The target is an NAD(P)-binding domain-containing protein, and the sequence used here may cover just one of its domains. Its binding site combines hydrophobic side chains from strands and helices with loops that offer backbone groups and acidic side chains. The binder is a 72-residue minibinder with three helices.

Target sequence: MKKDDIIASVIFVFYVLHDRHHVTVLVRTPEKIQINNENLTIIQGNVLNKDDIVRAMHGIDVVISALNTDGTTTLSESMPLIIEAMENEGIQRIITIGTAGILQSRTTPNSLRYQSSESKRKSTRAAKEHPKVYDMLKQSTLEWTIVCPTYLPDGESLGKYRVDRNFLPEGGVEISVPDTAEFTFNQIKSSDYIKSRVGIAY

Starting binder sequence: NNNEEFKRFVILLIQMQIFVMAIMEAVDGDPSEAKKGRIKYFKWLKKKGNLSPEQLEFMEQLKEYALRELDQ

Computed backbone of the complex, before any changes:
């Protein structure tokens, strides 16, 4: 299977226009989506193609990215292109989804959780890709926030959860997808976690 | 009102994207296992997500997109 085919198959990049509440989504095969919503723009393109990213960035206020690794290097290869396009367009705000593995370790000073006894998933593609993205965002000029959930079982929103700057909340073992999504959305207008990882858990 | 509907719409997009990411990482990129996990998630979301009819239609189209993307 070609790298581009697998990686680009499920890639959504969310853009919110501040004064219009508008979302732009970048997808490879838009003709398969028949959604009619005046607040939604669907752009054909590949997140690994610089020109496609630049086209999608025009007029955007905030980038939300939850790109996955697909067992490949898509995450680390796309992020430099996204950062460059944002810096060139003067778009400052990005919110990404990471993992608890890139949070600061509570047991091994100056190390990430995936490198410590706190993590059981030390050698997966995700364990290798997410630290690269963290390094890239740290070195950028962007107002970045990396939302770092831990285990994400199926479950309803509880409506309350704990957050910690740069650390997983102590004793945290899980969080729901709906609560993670709500917190991520709330970061669009919040400055509380600019240039920060934020651990989220029950 | 339109502002609250838009908020729910964006949160649904983020929610589906997070799950798509989570299952792919959980199965280390195996397309067959990822497809199984996504089908299970979308069934759960349909039953428990409290989706409006418009949100349900949106979810169904994105679900079909996400499943077909794995067949390429």
């Amino acid at each position: 299977m070609k790298k581009d085919d697998i990686i680009a198959s499920v890639i959504f990049v969310f853009y919110v226009l501040h004064d219009r509440h508008h979302v732009t989504v970048l997808v490879r095969t838009p003709e398969k989506i028949q959604i009619n919503n005046e607040n939604l723009t669907i752009i054909q393109g590949n997140v690994l193609n610089k020109d496609d990213i630049v086209r999608a960035m025009h007029g955007i206020d905030v980038v939300i990215s939850a790109l996955n690794t697909d067992g490949t290097t898509t995450l680390s290869e796309s992020m430099p292109l996204i950062i460059e396009a944002m810096e060139n367009e003067g778009i400052q705000r990005i919110i990404t989804i990471g993992t608890a593995g890139i949070l600061q370790s509570r047991t091994t000073p100056n190390s990430l959780r995936y490198q410590s006894s706190e993590s059981k998933r030390k050698s997966t593609r995700a364990a290798k890709e997410h630290p690269k993205v963290y390094d890239m965002l740290k070195q950028s000029t962007l107002e970045w926030t990396i939302v770092c959930p831990t285990y994400l079982p199926d479950g309803e929103s509880l409506g309350k959860y704990r957050v910690d700057r740069n650390f997983l909340p102590e004793g945290g073992v899980e969080i729901s997808v709906p609560d993670t999504a709500e917190f991520t959305f709330n970061q669009i207008k919040s400055s509380d976690y600019i240039k920060s990882r934020v651990g989220i858990a029950y | 009102n339109n502002n609250e509907e838009f908020k729910r719409f964006v949160i649904l997009l983020i929610q589906m994207q997070i799950f798509v990411m989570a299952i792919m990482e959980a199965v280390d990129g195996d397309p067959s296992e990822a497809k199984k996990g996504r089908i299970k998630y979308f069934k759960w979301l349909k039953k428990k997500g409290n989706l409006s009819p418009e949100q349900l239609e949106f979810m169904e189209q994105l679900k079909e997109y996400a499943l077909r993307e794995l067949d390429q």

All structures and effects on binding described here are computed predictions, with no laboratory measurement behind them.

At the start, binder helix 1 runs across the site, meeting target His21 to Val23 near one end, the target helix spanning Val177 to Phe185 along its length, and the target loop around Asn68 near the other end. Binder helix 2 reaches the target loop from Asp154 to Glu156, while helix 3 lies against target Lys32 to Ile35. Each trial changes the working design, meaning the best variant so far, and is compared with it.

Problem: What happens when Q15T puts a shorter polar side chain into binder helix 1?

Solution: The mutation is predicted to be severely damaging, and Gln15 stays. Binder Gln15 rests against target Val177 and Pro178, whereas the threonine variant cannot be placed reliably on the target. Threonine has less reach and branches close to the backbone, which suits helices poorly, so both packing and helix stability may suffer.

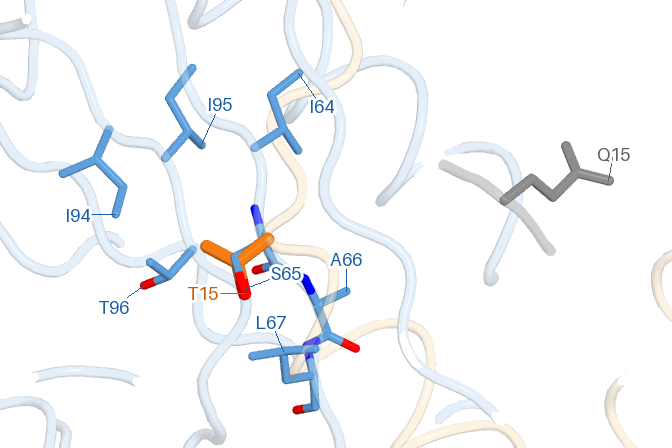
Q15T is shown with the variant laid onto the earlier design's pose, the old side chain in gray, the new one in orange, and target Ile64 to Leu67 and Ile94 to Thr96 in blue. Only one of the repeated predictions is pictured each time, with dashes for its possible hydrogen bonds; some don't hold up in repeat predictions, and the text doesn't count them.

Problem: How does the design respond to F9G, which replaces an aromatic residue in helix 1 with glycine?

Solution: A strongly damaging effect is predicted, so Phe9 remains. The binder's ring lies against target Leu40, and without it no dependable binding arrangement emerges. Glycine offers no side chain to bury and makes the backbone more flexible, either of which could account for the result.

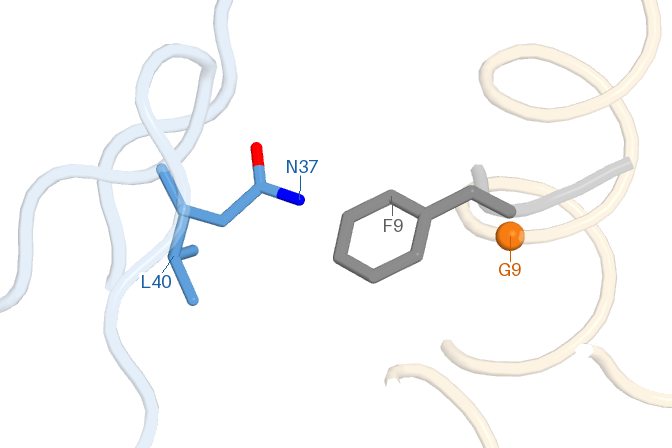
F9G is shown beside target Asn37 and Leu40.

Problem: What follows from N3D+R68S, which adds a negative charge to helix 1 and removes a positive one from helix 3?

Solution: The pair is predicted to be advantageous, and both mutations enter the working design. Binder Arg68 sits close to the similarly charged target Lys32, while Ser68 forms a hydrogen bond with that lysine. At the other end, binder Asn3 hydrogen-bonds to target His21, whereas Asp3 only grazes target Asp19. Relief of charge repulsion is a plausible explanation, but neither mutation is tested alone, so neither can take the credit.

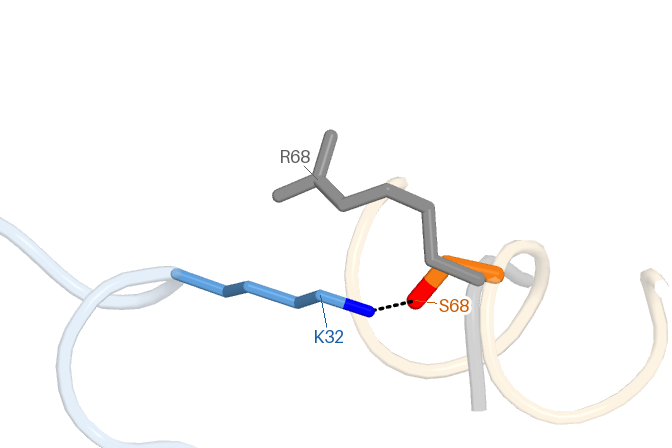
R68S is shown with target Lys32.

Problem: Does it matter if K48N exchanges a lysine in helix 2 for a small, neutral amide?

Solution: It does, as the prediction is advantageous, and Asn48 is carried forward. Both the old and new side chains make only glancing contact with target Glu156, so local contacts do not explain the gain. Farther away, binder Glu25 acquires hydrogen bonds to target Asn68 and the backbone of target Thr69, while binder Gln17 loses its bond to the backbone of target Ala66.

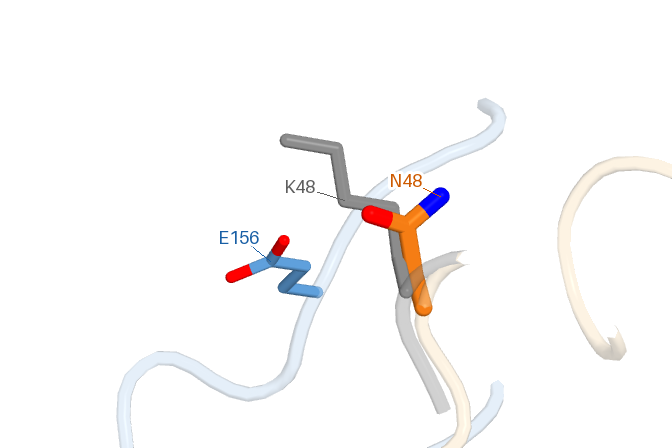
K48N is shown near target Glu156.

Problem: What is the effect of E25Y, an aromatic ring in place of an acid in helix 1?

Solution: This mutation is predicted to be damaging, and the working design keeps Glu25. The binder's glutamate hydrogen-bonds to target Asn68, Thr69 and His130. Tyr25 keeps a contact with target Ala126 and reaches target Arg121, but makes none of those bonds. This polar patch seems better served by a flexible hydrogen-bond acceptor than by a bulky ring.

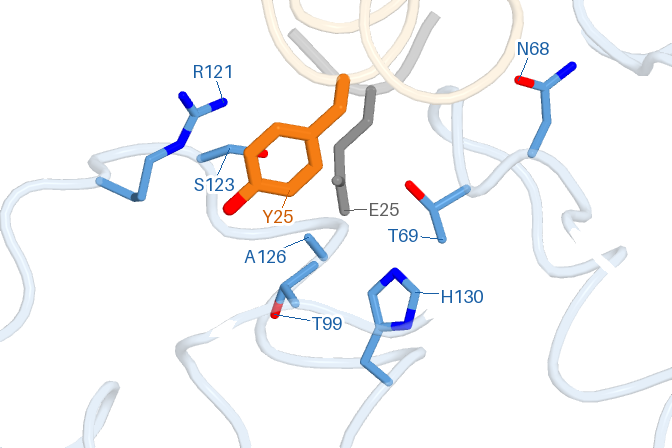
E25Y is shown among target residues including Asn68, Thr69, Arg121, Ala126 and His130.

Problem: How does W44D fare, with a small acid replacing the tryptophan in helix 2?

Solution: It is predicted to be highly damaging and is set aside. Binder Trp44 lies against target Gly155 and Glu156, while Asp44 finds no lasting partner. A glycine leaves the loop's backbone accessible to a broad, flat ring. Aspartate probably cannot cover that surface, and the loop's acidic residues may also repel it.

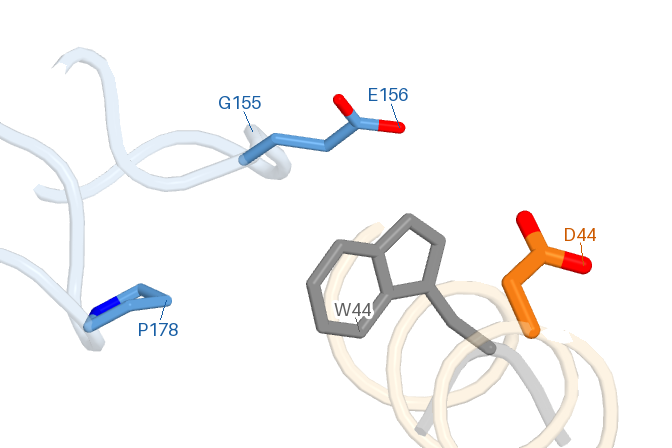
W44D is shown with target Gly155, Glu156 and Pro178.

Problem: What does F9M do, placing a flexible hydrophobic side chain in helix 1?

Solution: The predicted effect is damaging, so Phe9 is retained. In the current working design, binder Phe9 only brushes target Leu40, whereas Met9 settles against both target Asn37 and Leu40. Meanwhile, binder Glu25 loses its hold on target Asn68 and its backbone bond to target Thr69. Together with the glycine result, this suggests that the ring's shape helps seat the binder in a way its direct contacts do not reveal.

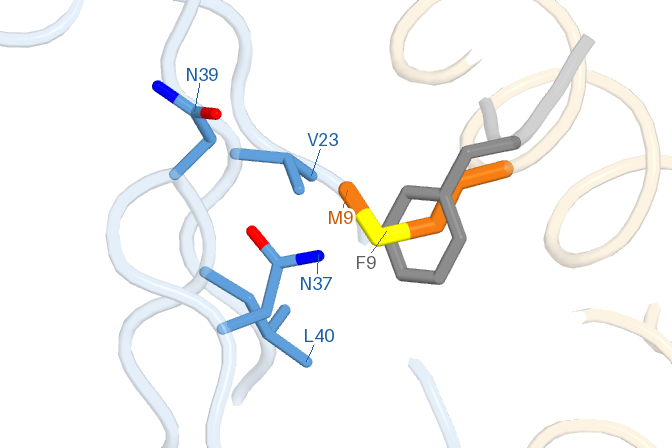
F9M is shown with target Val23, Asn37, Asn39 and Leu40.

Problem: What comes of F6D+E25L, which introduces an acid near one end of helix 1 and removes one near the other?

Solution: Together the mutations are predicted to be severely damaging, and neither is kept. Binder Phe6 normally nestles against target His21, His22, Val23 and Asn39, and binder Glu25 bonds to target Asn68, Thr69 and His130. The variant has no trustworthy placement on the target. Aspartate lacks the ring's packing surface and a leucine side chain cannot hydrogen-bond, so either change, or both, could be responsible.

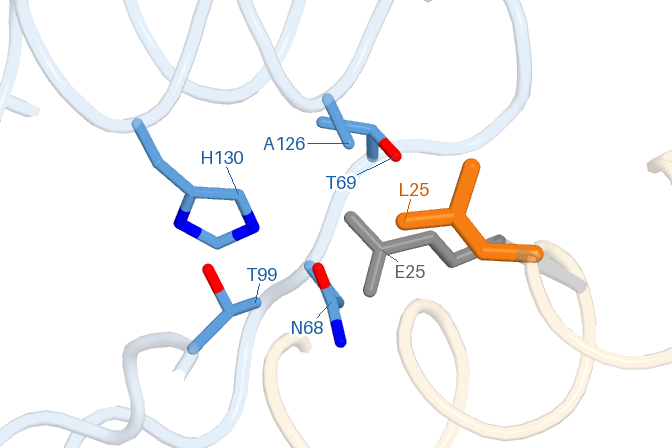
E25L is shown with the variant laid onto the earlier design's pose, alongside target Asn68, Thr69, Thr99, Ala126 and His130.

Problem: How is the design affected when L13K brings a positive charge to the middle of helix 1?

Solution: Lysine here is predicted to be very damaging, leaving Leu13 in place. Binder Leu13 lightly touches target Val23 and Val25, and Lys13 lies against target Phe12. These neighbours are all hydrophobic, so the likely cost is taking a charge out of water without giving it a partner. Binder Glu25 also loses bonds to target Asn68 and Thr69.

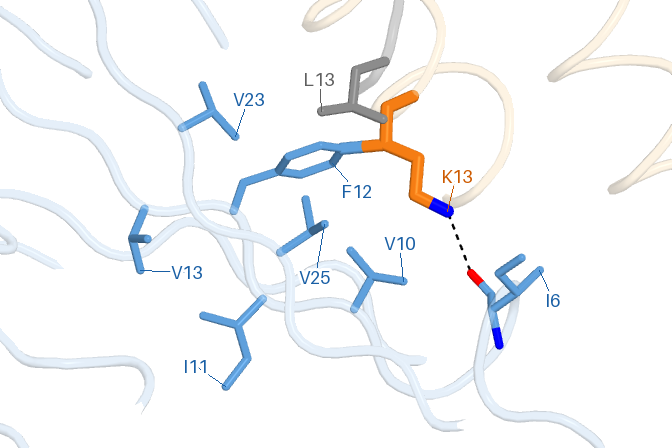
L13K is shown among target residues including Phe12, Val13, Val23 and Val25.

Problem: What results when I14W enlarges a hydrophobic side chain in helix 1?

Solution: The change is predicted to be strongly damaging, and Ile14 stays. Binder Ile14 fits among target Ile64, Ala181, Thr184 and Phe185. Trp14 gives up target Phe185 and adds target Phe12, Ser65, Ala66 and Ile97, while binder Ile11 and Gln17 lose their packing against target Ala181 and Ala66, respectively. The large ring may gain its own contacts by wedging its neighbours away.

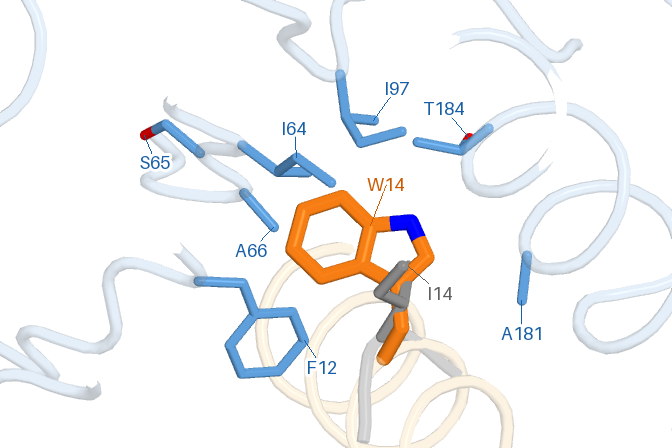
I14W is shown with target Phe12, Ile64 to Ala66, Ile97, Ala181 and Thr184.

Problem: What about L62Y, which enlarges a side chain in helix 3?

Solution: This mutation is predicted to be advantageous and joins the working design. Binder Leu62 scarcely reaches target Ile33, and Tyr62 has no consistent target contact in this variant. Nearby, binder Tyr65 gains packing against target Ile33, as does binder Ser68 against target Lys32, although a few contacts along helix 1 are lost. The benefit may be indirect, through the way helix 3 sits.

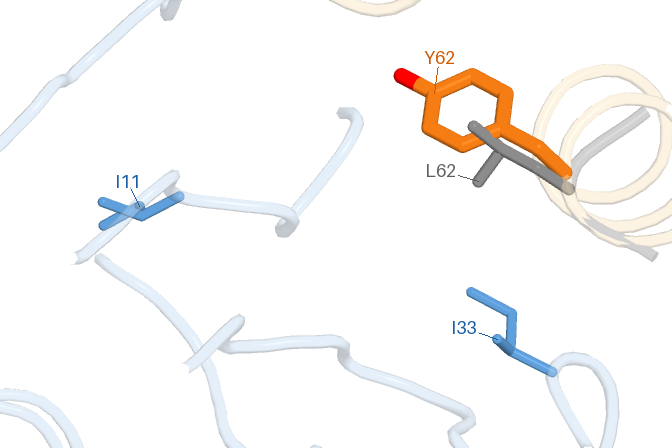
L62Y is shown with target Ile11 and Ile33.

Problem: How does F19K turn out, trading a ring in helix 1 for a positive charge?

Solution: An advantageous effect is predicted, and Lys19 is adopted. Binder Phe19 leans on target Val177. Lys19 preserves that contact while adding a salt bridge to target Asp154 and a hydrogen bond to the backbone of target Leu152. Lysine appears to suit this boundary because its carbon chain can cover the valine while its charged tip finds polar partners, which binder position 13 does not offer.

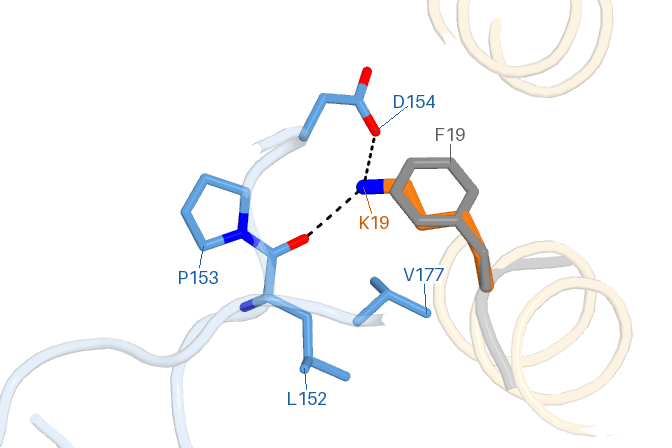
F19K is shown with target Leu152, Pro153, Asp154 and Val177.

Problem: What is the outcome of I18W, a tryptophan for an isoleucine in helix 1?

Solution: It is predicted to be damaging, so the working design retains Ile18. The binder's isoleucine contacts target Ile97, Val177, Thr180 and Ala181. Trp18 keeps target Ile97 but exchanges the others for target Asn68 and Leu152, and binder Ile14 loses target Thr184 and Phe185. As at position 14, extra bulk seems to disturb the close fit between the two helices.

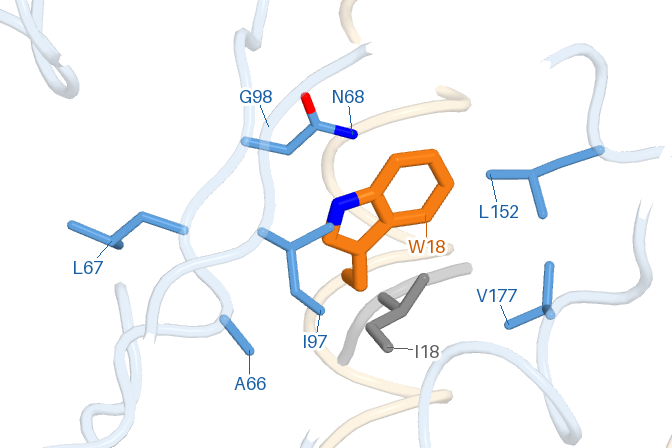
I18W is shown among target residues including Asn68, Ile97, Leu152 and Val177.

Problem: Where does W44Y+Y62L lead, with a smaller ring in helix 2 and leucine restored in helix 3?

Solution: The combination is predicted to be damaging, and Trp44 and Tyr62 both remain. Binder Trp44 spans target Asp154, Gly155 and Glu156, while Tyr44 loses the last of these and hydrogen-bonds to the glycine's backbone. Binder Tyr62 by now rests against target Ile11, whereas Leu62 just skims target Ile33. Undoing the earlier favorable mutation may contribute, so the effect of Tyr44 alone is unresolved.

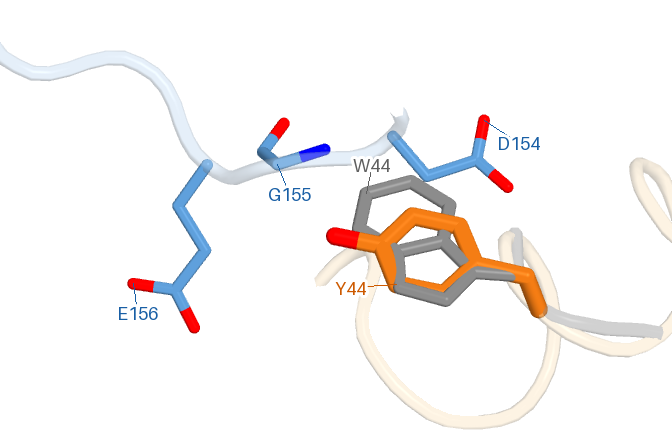
W44Y is shown beside target Asp154, Gly155 and Glu156.

Problem: What difference does K7H make, putting a histidine early in helix 1?

Solution: The mutation is predicted to be tolerated, with essentially no change, and the working design keeps Lys7. Either binder residue lies against target Phe185. That contact probably depends more on the side chain's surface than on a full positive charge.

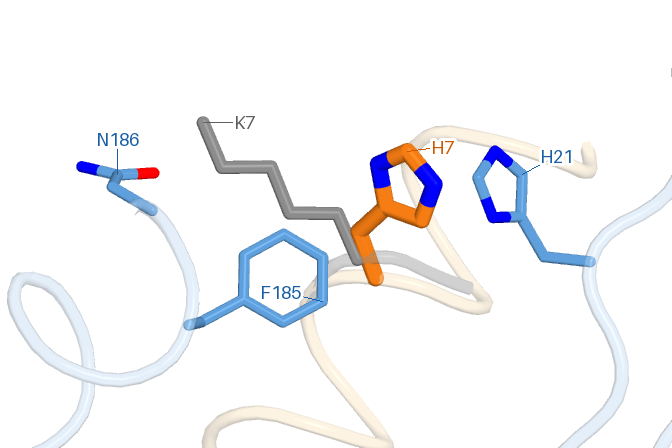
K7H is shown with target His21, Phe185 and Asn186.

Problem: How does the binder respond to L13P in the middle of helix 1?

Solution: Proline is predicted to be severely damaging, and Leu13 is kept. The binder's leucine makes light contact with target Ile11, Val13, Val23 and Val25, while the proline variant yields no reliable complex. Proline lacks the backbone hydrogen that a helix needs, so it probably distorts the helix carrying most of the interface.

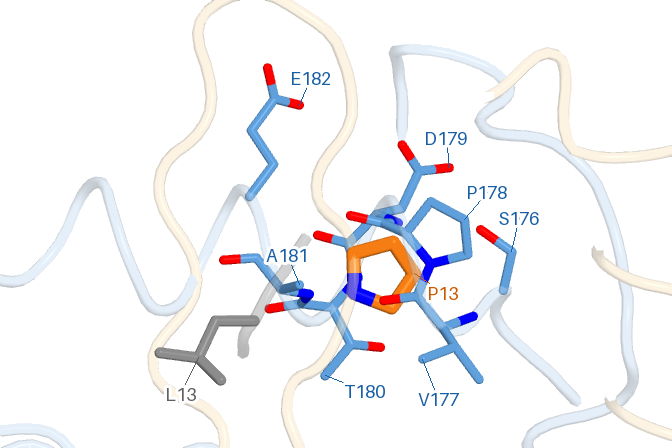
L13P is shown with the variant laid onto the earlier design's pose, alongside target Ser176 to Glu182.

The best design in this series carries N3D+F19K+K48N+L62Y+R68S. It ranks far above the start in predicted binding, and its interface is modelled with confidence.

Final binder sequence: NNDEEFKRFVILLIQMQIKVMAIMEAVDGDPSEAKKGRIKYFKWLKKNGNLSPEQLEFMEQYKEYALSELDQ

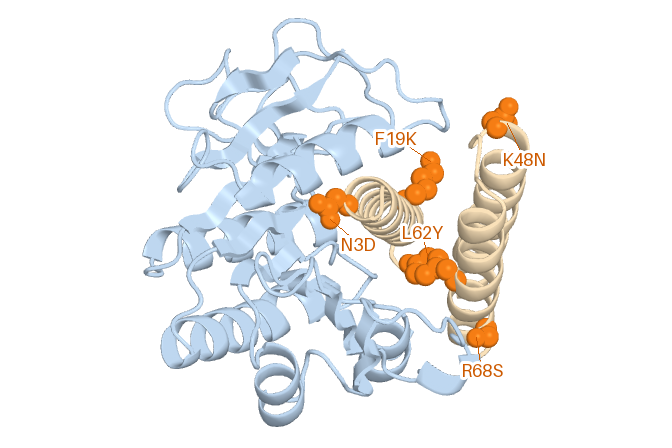
The whole final complex is shown with the target in pale blue, the binder in pale orange, and the side chains that differ from the start as orange spheres.

For this target, the predictions favor an unbroken helix 1 with a closely fitted hydrophobic face. Binder Ile14 and Ile18 suit the target helix around Ala181 better than tryptophan does, and Gln15 is preferred to threonine beside target Val177 and Pro178. Binder Phe9 and Leu13 are favored despite their modest contacts. Binder Phe6 covers target His21 to Val23, though it is never changed alone, and position 7 accepts lysine or histidine against target Phe185.

Around that face, the predictions favor side chains matched to the target's loops: binder Lys19 reaching target Asp154, binder Glu25 beside target Asn68 and Thr69, and the broad ring of binder Trp44 over target Gly155. They also favor binder Asn48 and Tyr62, possibly for indirect reasons, and Asp3 together with Ser68, a pair that leaves a small neutral residue next to target Lys32. They weigh against glycine or proline within helix 1, oversized rings at binder positions 14, 18 and 25, an unpartnered charge at position 13, and a small acid at position 44 facing the target's acidic loop.